Interviewer: A glutamate sits on a strand of our target, the WHI2-like protein P4H10.16c from Schizosaccharomyces pombe, facing a nanobody's CDR2 and CDR3 loops.

The target sequence is: MSVITQAQEIPTVAANPDFNYEGDPIIIQLCDRDTVFELSRDQLLGLPESILMCLFPRGLLLDYEIQECQLTQRPLIFQTADFDPSLLQYILNYFQMAENRTANDEIALSPPPPSFPGKCGIILLKEDIEFFILPPISPTTNIAIEVSPNDLLKLKQRVAQRLLQQKKIFDCLHLENSTSEGSAEKNLVRMLCYSGFHEDDEWKRRIQEPHRACITSVTLTNLDFSADQGPVSDPEYFPVYHKLLLFWQKPARKCWWDSSTSITYNGIEFATWVRRVWTLELAVLGANTYETAAV

The starting nanobody is: QVQLQESGGGLVQAGGSLRLSCTTSGFTFSKYAFSWFRQAPGEEREFVGAISWSGGRTDYADSVKGRFTISRDNAKNTFYLQMNSLKTEDTAVYYCAARIYYVSGKTYPSEYDYWGQGTQVTVSS

Predicted structure:
Amino acid sequence: MSVITQAQEIPTVAANPDFNYEGDPIIIQLCDRDTVFELSRDQLLGLPESILMCLFPRGLLLDYEIQECQLTQRPLIFQTADFDPSLLQYILNYFQMAENRTANDEIALSPPPPSFPGKCGIILLKEDIEFFILPPISPTTNIAIEVSPNDLLKLKQRVAQRLLQQKKIFDCLHLENSTSEGSAEKNLVRMLCYSGFHEDDEWKRRIQEPHRACITSVTLTNLDFSADQGPVSDPEYFPVYHKLLLFWQKPARKCWWDSSTSITYNGIEFATWVRRVWTLELAVLGANTYETAAV
Amino acid sequence: QVQLQESGGGLVQAGGSLRLSCTTSGFTFSKYAFSWFRQAPGEEREFVGAISWSGGRTDYADSVKGRFTISRDNAKNTFYLQMNSLKTEDTAVYYCAARIYYVSGKTYPSEYDYWGQGTQVTVSS
């Protein structure tokens, strides 16, 4: 018998499944930005939970707010936490294209597995980098060398540029340094490649904010079970399939510190430290045309 | 099926005016954001302007701001591009496009799933 959870976690954006809303668009105002988005209720609710947590870290009682706006005749404008508009647009456009492709294209990429009847799976892989620059200690004074605010900004820009040059998704896992076939990092990459990634994949969207010493990277891809399927008679086929279902059952996070590196600026060598957070989530779209064509 | 059809193109003298229409069918017009793009020979498709789902927000390329106006009429399933003070560099094929979300500011052709076939606008000197 499966494990029963003791408490149910409330979704970031709460909505009543019986609430039928076909009215005005929902307007999303990104904090500290001029950019606004107009979305349907279904488009907002269809975003990955990890993205909704970024937009609404305190949560949103969506249908309650919609009803309050209707009663007071106010526009449906909801403020978010700060989020890069180009990342949100990349995600929305990817979901739009994936939904329209399955609805309008009779040639499906592959039949979905039985656990996803009439659905399309979209994998979100997100990396959040925060980096730190440590001034060296002077050997003559034993005091940290002081760096002007302008030089510090230039150093942050140089570190960010170096990190952005590392375009391949999996390079930060340092798989070449391990001879173990069972390492956690090798298993993670193997499961991602079974799901539709390739070992040489590059980040599709990357945003840097040099003032904050951070970088956000996102790649979306379609979940593709057919790439990992062998002949039905192969006894190894079914274990991989079941492992994929378990792997994508819940969102996952991996948090770690990279090895320190250095950067030279004006003849001085600075140590750098990098913290990485990966967020892995499967977002499932509703029914698609491929499922309705399966007889 | 979703269809977008442009009309109103033609030949016009510099300094003149022209109104393009894009008539749509096969979707719920009021739930889409729309844009006009244009393409001169040998050039990439260029953003002209957009109108939001609500109709309350419009965006324009700097090259047309103040001369072009986008509007929509939900009752007729049609949106428009009013072009005034036309210049020879406005000569292009004009395309209408639709998407299911709106974002403010300049947009790009890769962000749109549905396109019209285009209408020629020629501005003579």

How do they meet?

Designer: Every structure and outcome here is computed rather than measured. Numbering runs sequentially along each chain, without an antibody scheme. That glutamate is target E38, which hydrogen-bonds with the binder's CDR2 and forms a salt bridge with its R57. In CDR3, Y102 and S104 pair backbone to backbone with target E38 and V36, while other loop residues meet the target's helices.

Interviewer: Is the mutant with K31->Y and I100->T worse at binding than the starting template?

Designer: No, it is predicted to be better, and becomes the template. In CDR1, Y31 rests against target P25, where lysine has no lasting contact. In CDR3, T100 keeps the backbone hydrogen bonds to target Q43 and Q96 and adds side-chain ones. A hydroxyl plausibly suits those amides better than isoleucine does, though either edit could be responsible.

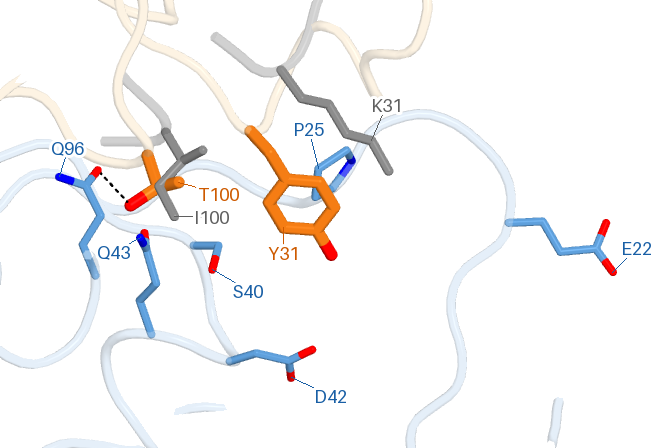
I100->T and K31->Y near target P25, Q43 and Q96, with old side chains gray, new ones orange and target residues blue. Throughout, dashed lines are the polar contacts of just the one model drawn; a bond that most other predictions lack is treated as absent in the text.

Interviewer: Characterise the binding outcome of S52->Y with Y101->H.

Designer: Severely impaired binding is predicted, with no reliable placement of the binder. In the template, CDR2's small S52 grazes target E38, and CDR3's Y101 lies against target L92, N93 and Q96. Tyrosine may crowd the strand, or histidine may cover the helix poorly.

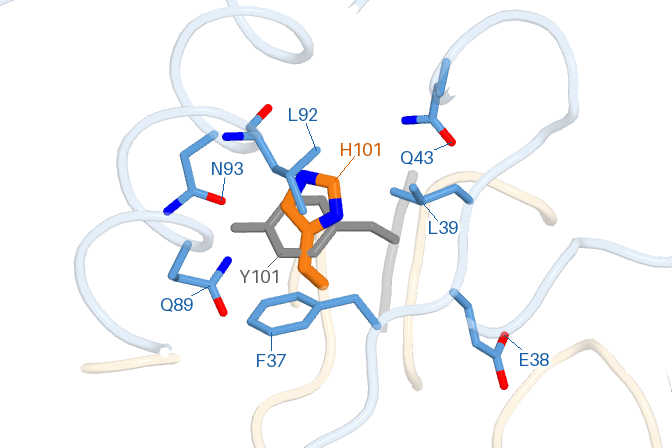
Y101->H with target Q89, L92 and N93.

Interviewer: Would you expect Y31->K and R57->Y to loosen the binder's hold?

Designer: No, the modelled hold is about unchanged, so the template stays. K31 gives up target P25. In CDR2, R57 touches target V36, whereas Y57 spreads across I27, V36 and E38. The ring's broader coverage may offset the loss.

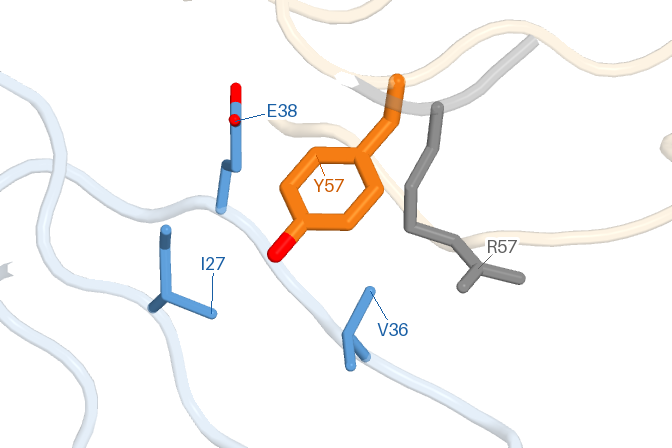
R57->Y beside target I27, V36 and E38.

Interviewer: Is the mutant with S52->R and V103->T a worse binder?

Designer: Yes, far worse in the prediction, which yields no trustworthy pose. Arginine might seem suited to target E38, but may not fit where serine does. Threonine puts a hydroxyl where CDR3's V103 meets target F37 and Q89, possibly spoiling a hydrophobic contact.

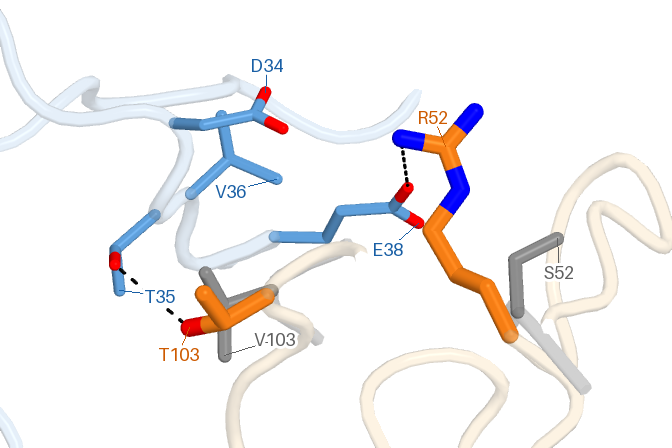
V103->T and S52->R near target V36 and E38, with the old binder laid onto the new pose.

Interviewer: Characterise the outcome of Y31->R, R57->Y and K106->S.

Designer: Essentially unchanged predicted binding, so none is kept. R31 trades target P25 for a hydrogen bond to the G23 backbone, Y57 adds target I27, and CDR3's S106 brushes target Q89. However, binder T100 and Y101 each lose some contact with target Q96, so gains and losses may cancel.

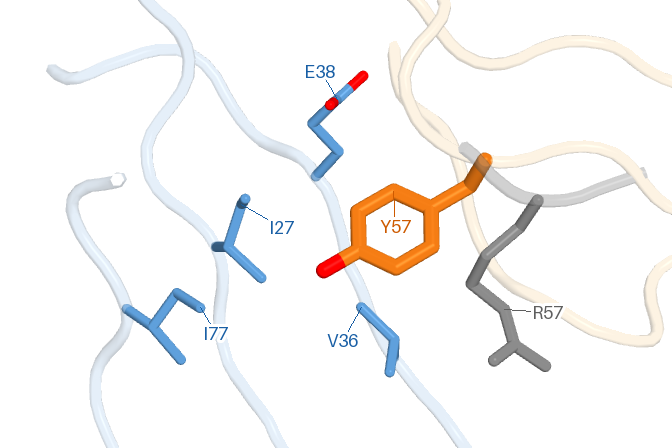
R57->Y with target I27, V36, E38 and I77.

Interviewer: Would you expect Y31->K and S110->Y to loosen the hold?

Designer: No, they are predicted to tighten it, and this mutant becomes the template. K31 leaves target P25 for a salt bridge with E22, and binder R57 regains its bridge to target E38. In CDR3, S110 only skims target N93 and M97, while Y110 bonds to N93 through its backbone. That bond needs no ring, so tyrosine's own contribution is unclear.

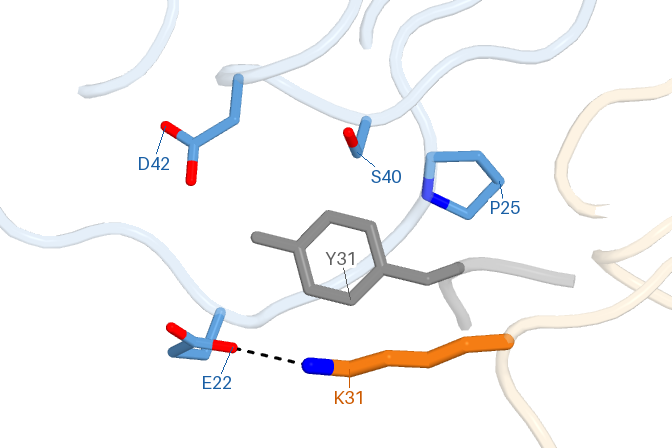
Y31->K near target E22 and P25.

Interviewer: Is the mutant with T100->H, Y101->W and V103->W worse than this template?

Designer: Yes, its computed binding is much worse, and its position is uncertain. The template has T100 bonding to target Q43 and Q96, Y101 against the helix around target L92, and V103 on target F37. Enlarging all three probably overfills a close-fitting region.

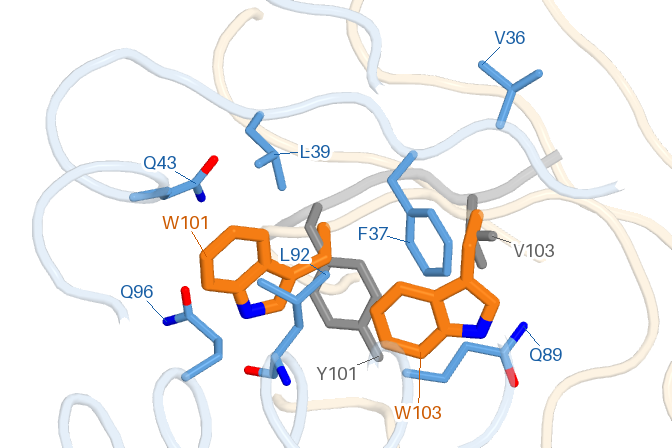
Y101->W and V103->W among target F37, Q89, L92 and Q96.

Interviewer: Characterise the outcome of W53->K, D113->F and Y114->Q.

Designer: Roughly unchanged binding is predicted, and the template stands. In CDR2, K53 retains target P25 and the backbone bond to E38, exchanging L39 and S40 for a hydrogen bond to Q43. In CDR3, F113 covers the same helical patch as aspartate, but positions 113 and 114 stop hydrogen-bonding to target N100. The salt bridges to target E22 and E38 also go, so these polar contacts seem dispensable or compensated.

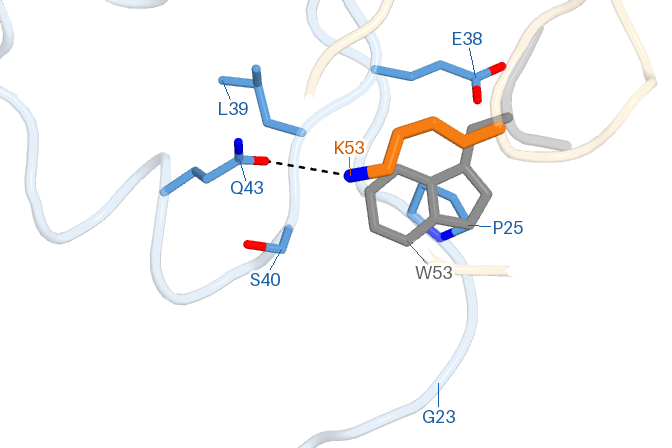
W53->K with target P25, E38 and Q43.

Interviewer: Would K31->R, R57->Y and Y110->S loosen the hold?

Designer: No, they tighten the predicted hold slightly, and all are carried forward. R31 drops the salt bridge to target E22 and just grazes S40. Y57 stays on target V36 and lies against E38 instead of pairing with its charge. S110 preserves the backbone bond to target N93. These contacts do not readily explain the gain.

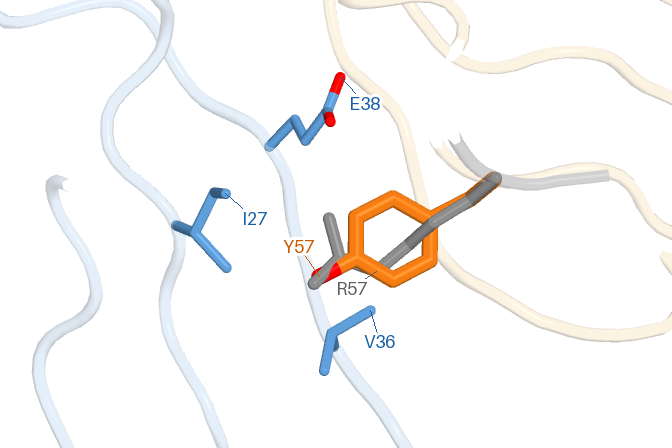
R57->Y alongside target I27, V36 and E38.

Interviewer: Is the mutant with Y102->W and K106->S worse at binding?

Designer: Yes, it is modelled as worse, and is set aside. W102 maintains the backbone pairing with target E38 and adds F37, while S106 lightly touches target Q89. But binder Y101 and E111 lose contacts with Q89, and T100 loses its backbone bond to target Q96. Either edit may unsettle CDR3.

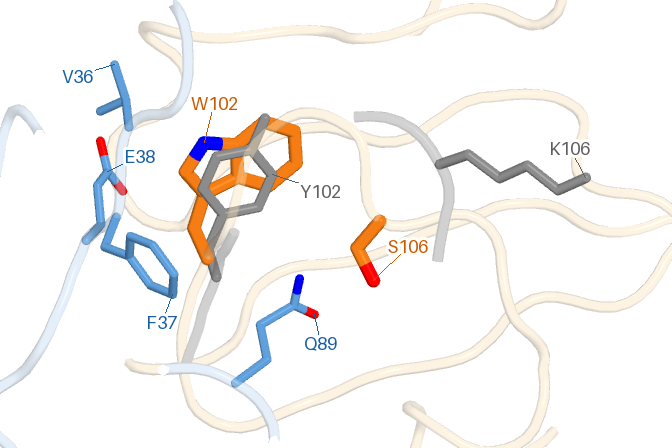
Y102->W and K106->S near target F37, E38 and Q89.

Interviewer: Characterise the outcome of G56->D with K106->S.

Designer: Impaired predicted binding, so the template stays. CDR2's position 56 makes no stable contact either way. S106 again brushes target Q89, and binder T100 again loses its backbone bond to target Q96. K106 has no steady partner on the target, yet seems useful: the earlier mutant with R31, Y57 and S106 differs from this template only at 106, and merely matches an older template.

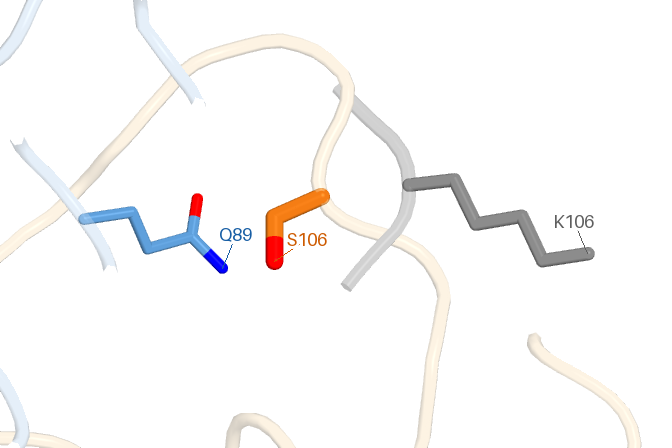
K106->S beside target Q89.

Interviewer: Would you expect R31->K, Y57->R and K106->Y to loosen the hold?

Designer: Yes, the computed hold loosens, and the edits are dropped. K31 recovers the salt bridge to target E22, but R57 keeps only target V36, without E38. Y106 finds no partner, and binder Y101 slips off target Q89. Losing K106 may matter through charge or loop shape, though the contacts cannot settle that.

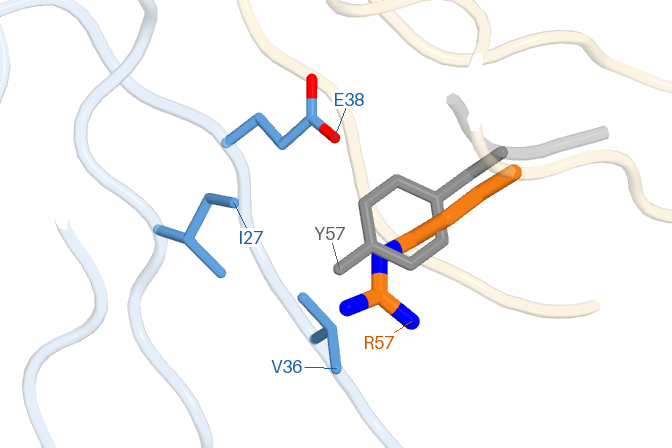
Y57->R with target I27, V36 and E38.

Interviewer: Is the mutant with F29->Y, R31->N and Y101->F worse?

Designer: No, it is predicted to be about equivalent, and the template remains. CDR1's position 29 stays off the interface, and N31 grazes target P25 instead of S40. F101 loses target Q89 but still covers L92, N93 and Q96, suggesting that the ring matters more than its hydroxyl.

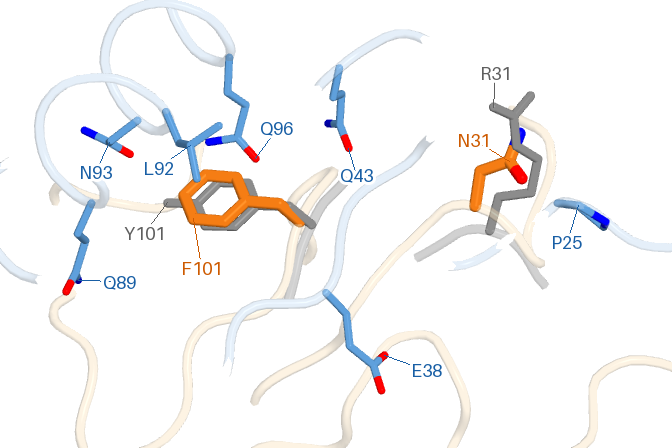
Y101->F and R31->N with target P25, L92, N93 and Q96.

Interviewer: Characterise the outcome of G56->D, Y101->F and K106->D.

Designer: Impaired binding is predicted, so these are not kept. F101 behaves as before, and D106 makes no lasting contact. D56 hydrogen-bonds to target Q29 but brings negative charge close to target E38. That repulsion, or the charge reversal at binder position 106, could explain the decline.

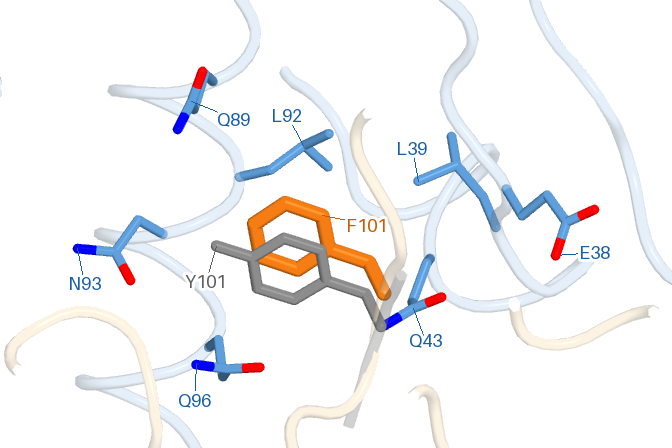
Y101->F near target Q89, L92, N93 and Q96.

Interviewer: Which design is best overall?

Designer: The template carrying K31->R, R57->Y and I100->T, which has a confidently modelled interface and is predicted to bind far better than the start.

Its sequence is: QVQLQESGGGLVQAGGSLRLSCTTSGFTFSRYAFSWFRQAPGEEREFVGAISWSGGYTDYADSVKGRFTISRDNAKNTFYLQMNSLKTEDTAVYYCAARTYYVSGKTYPSEYDYWGQGTQVTVSS

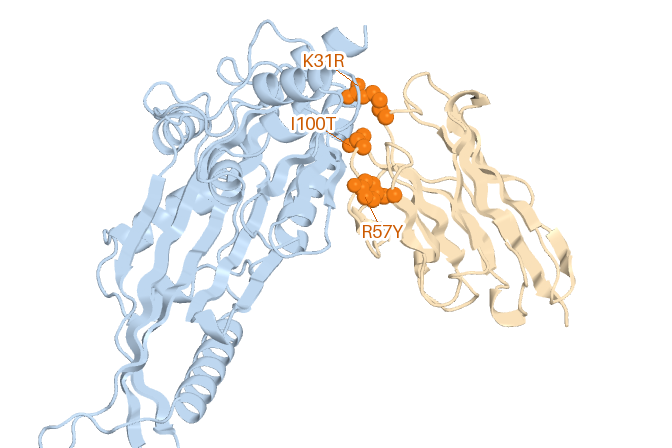
The whole final complex, with the target pale blue, the binder pale orange and side chains that differ from the start as orange spheres.

Interviewer: What does this target want from a binder?

Designer: The predictions favor backbone pairing from binder Y102 and S104 to the target strand at E38 and V36, with binder W53, S54 and Y57 gathered around that glutamate. In CDR3, they favor a small hydrogen-bonding residue at 100 for target Q43 and Q96, a tyrosine or phenylalanine ring at 101 against target L92, and a compact hydrophobe at 103 on target F37. Binder positions 31 and 57 tolerate alternatives.

They also favor keeping binder S52 small and K106 in place, and avoiding acid at 56 or extra bulk across 100 to 103. Because the edits come in groups, these individual preferences remain inferences.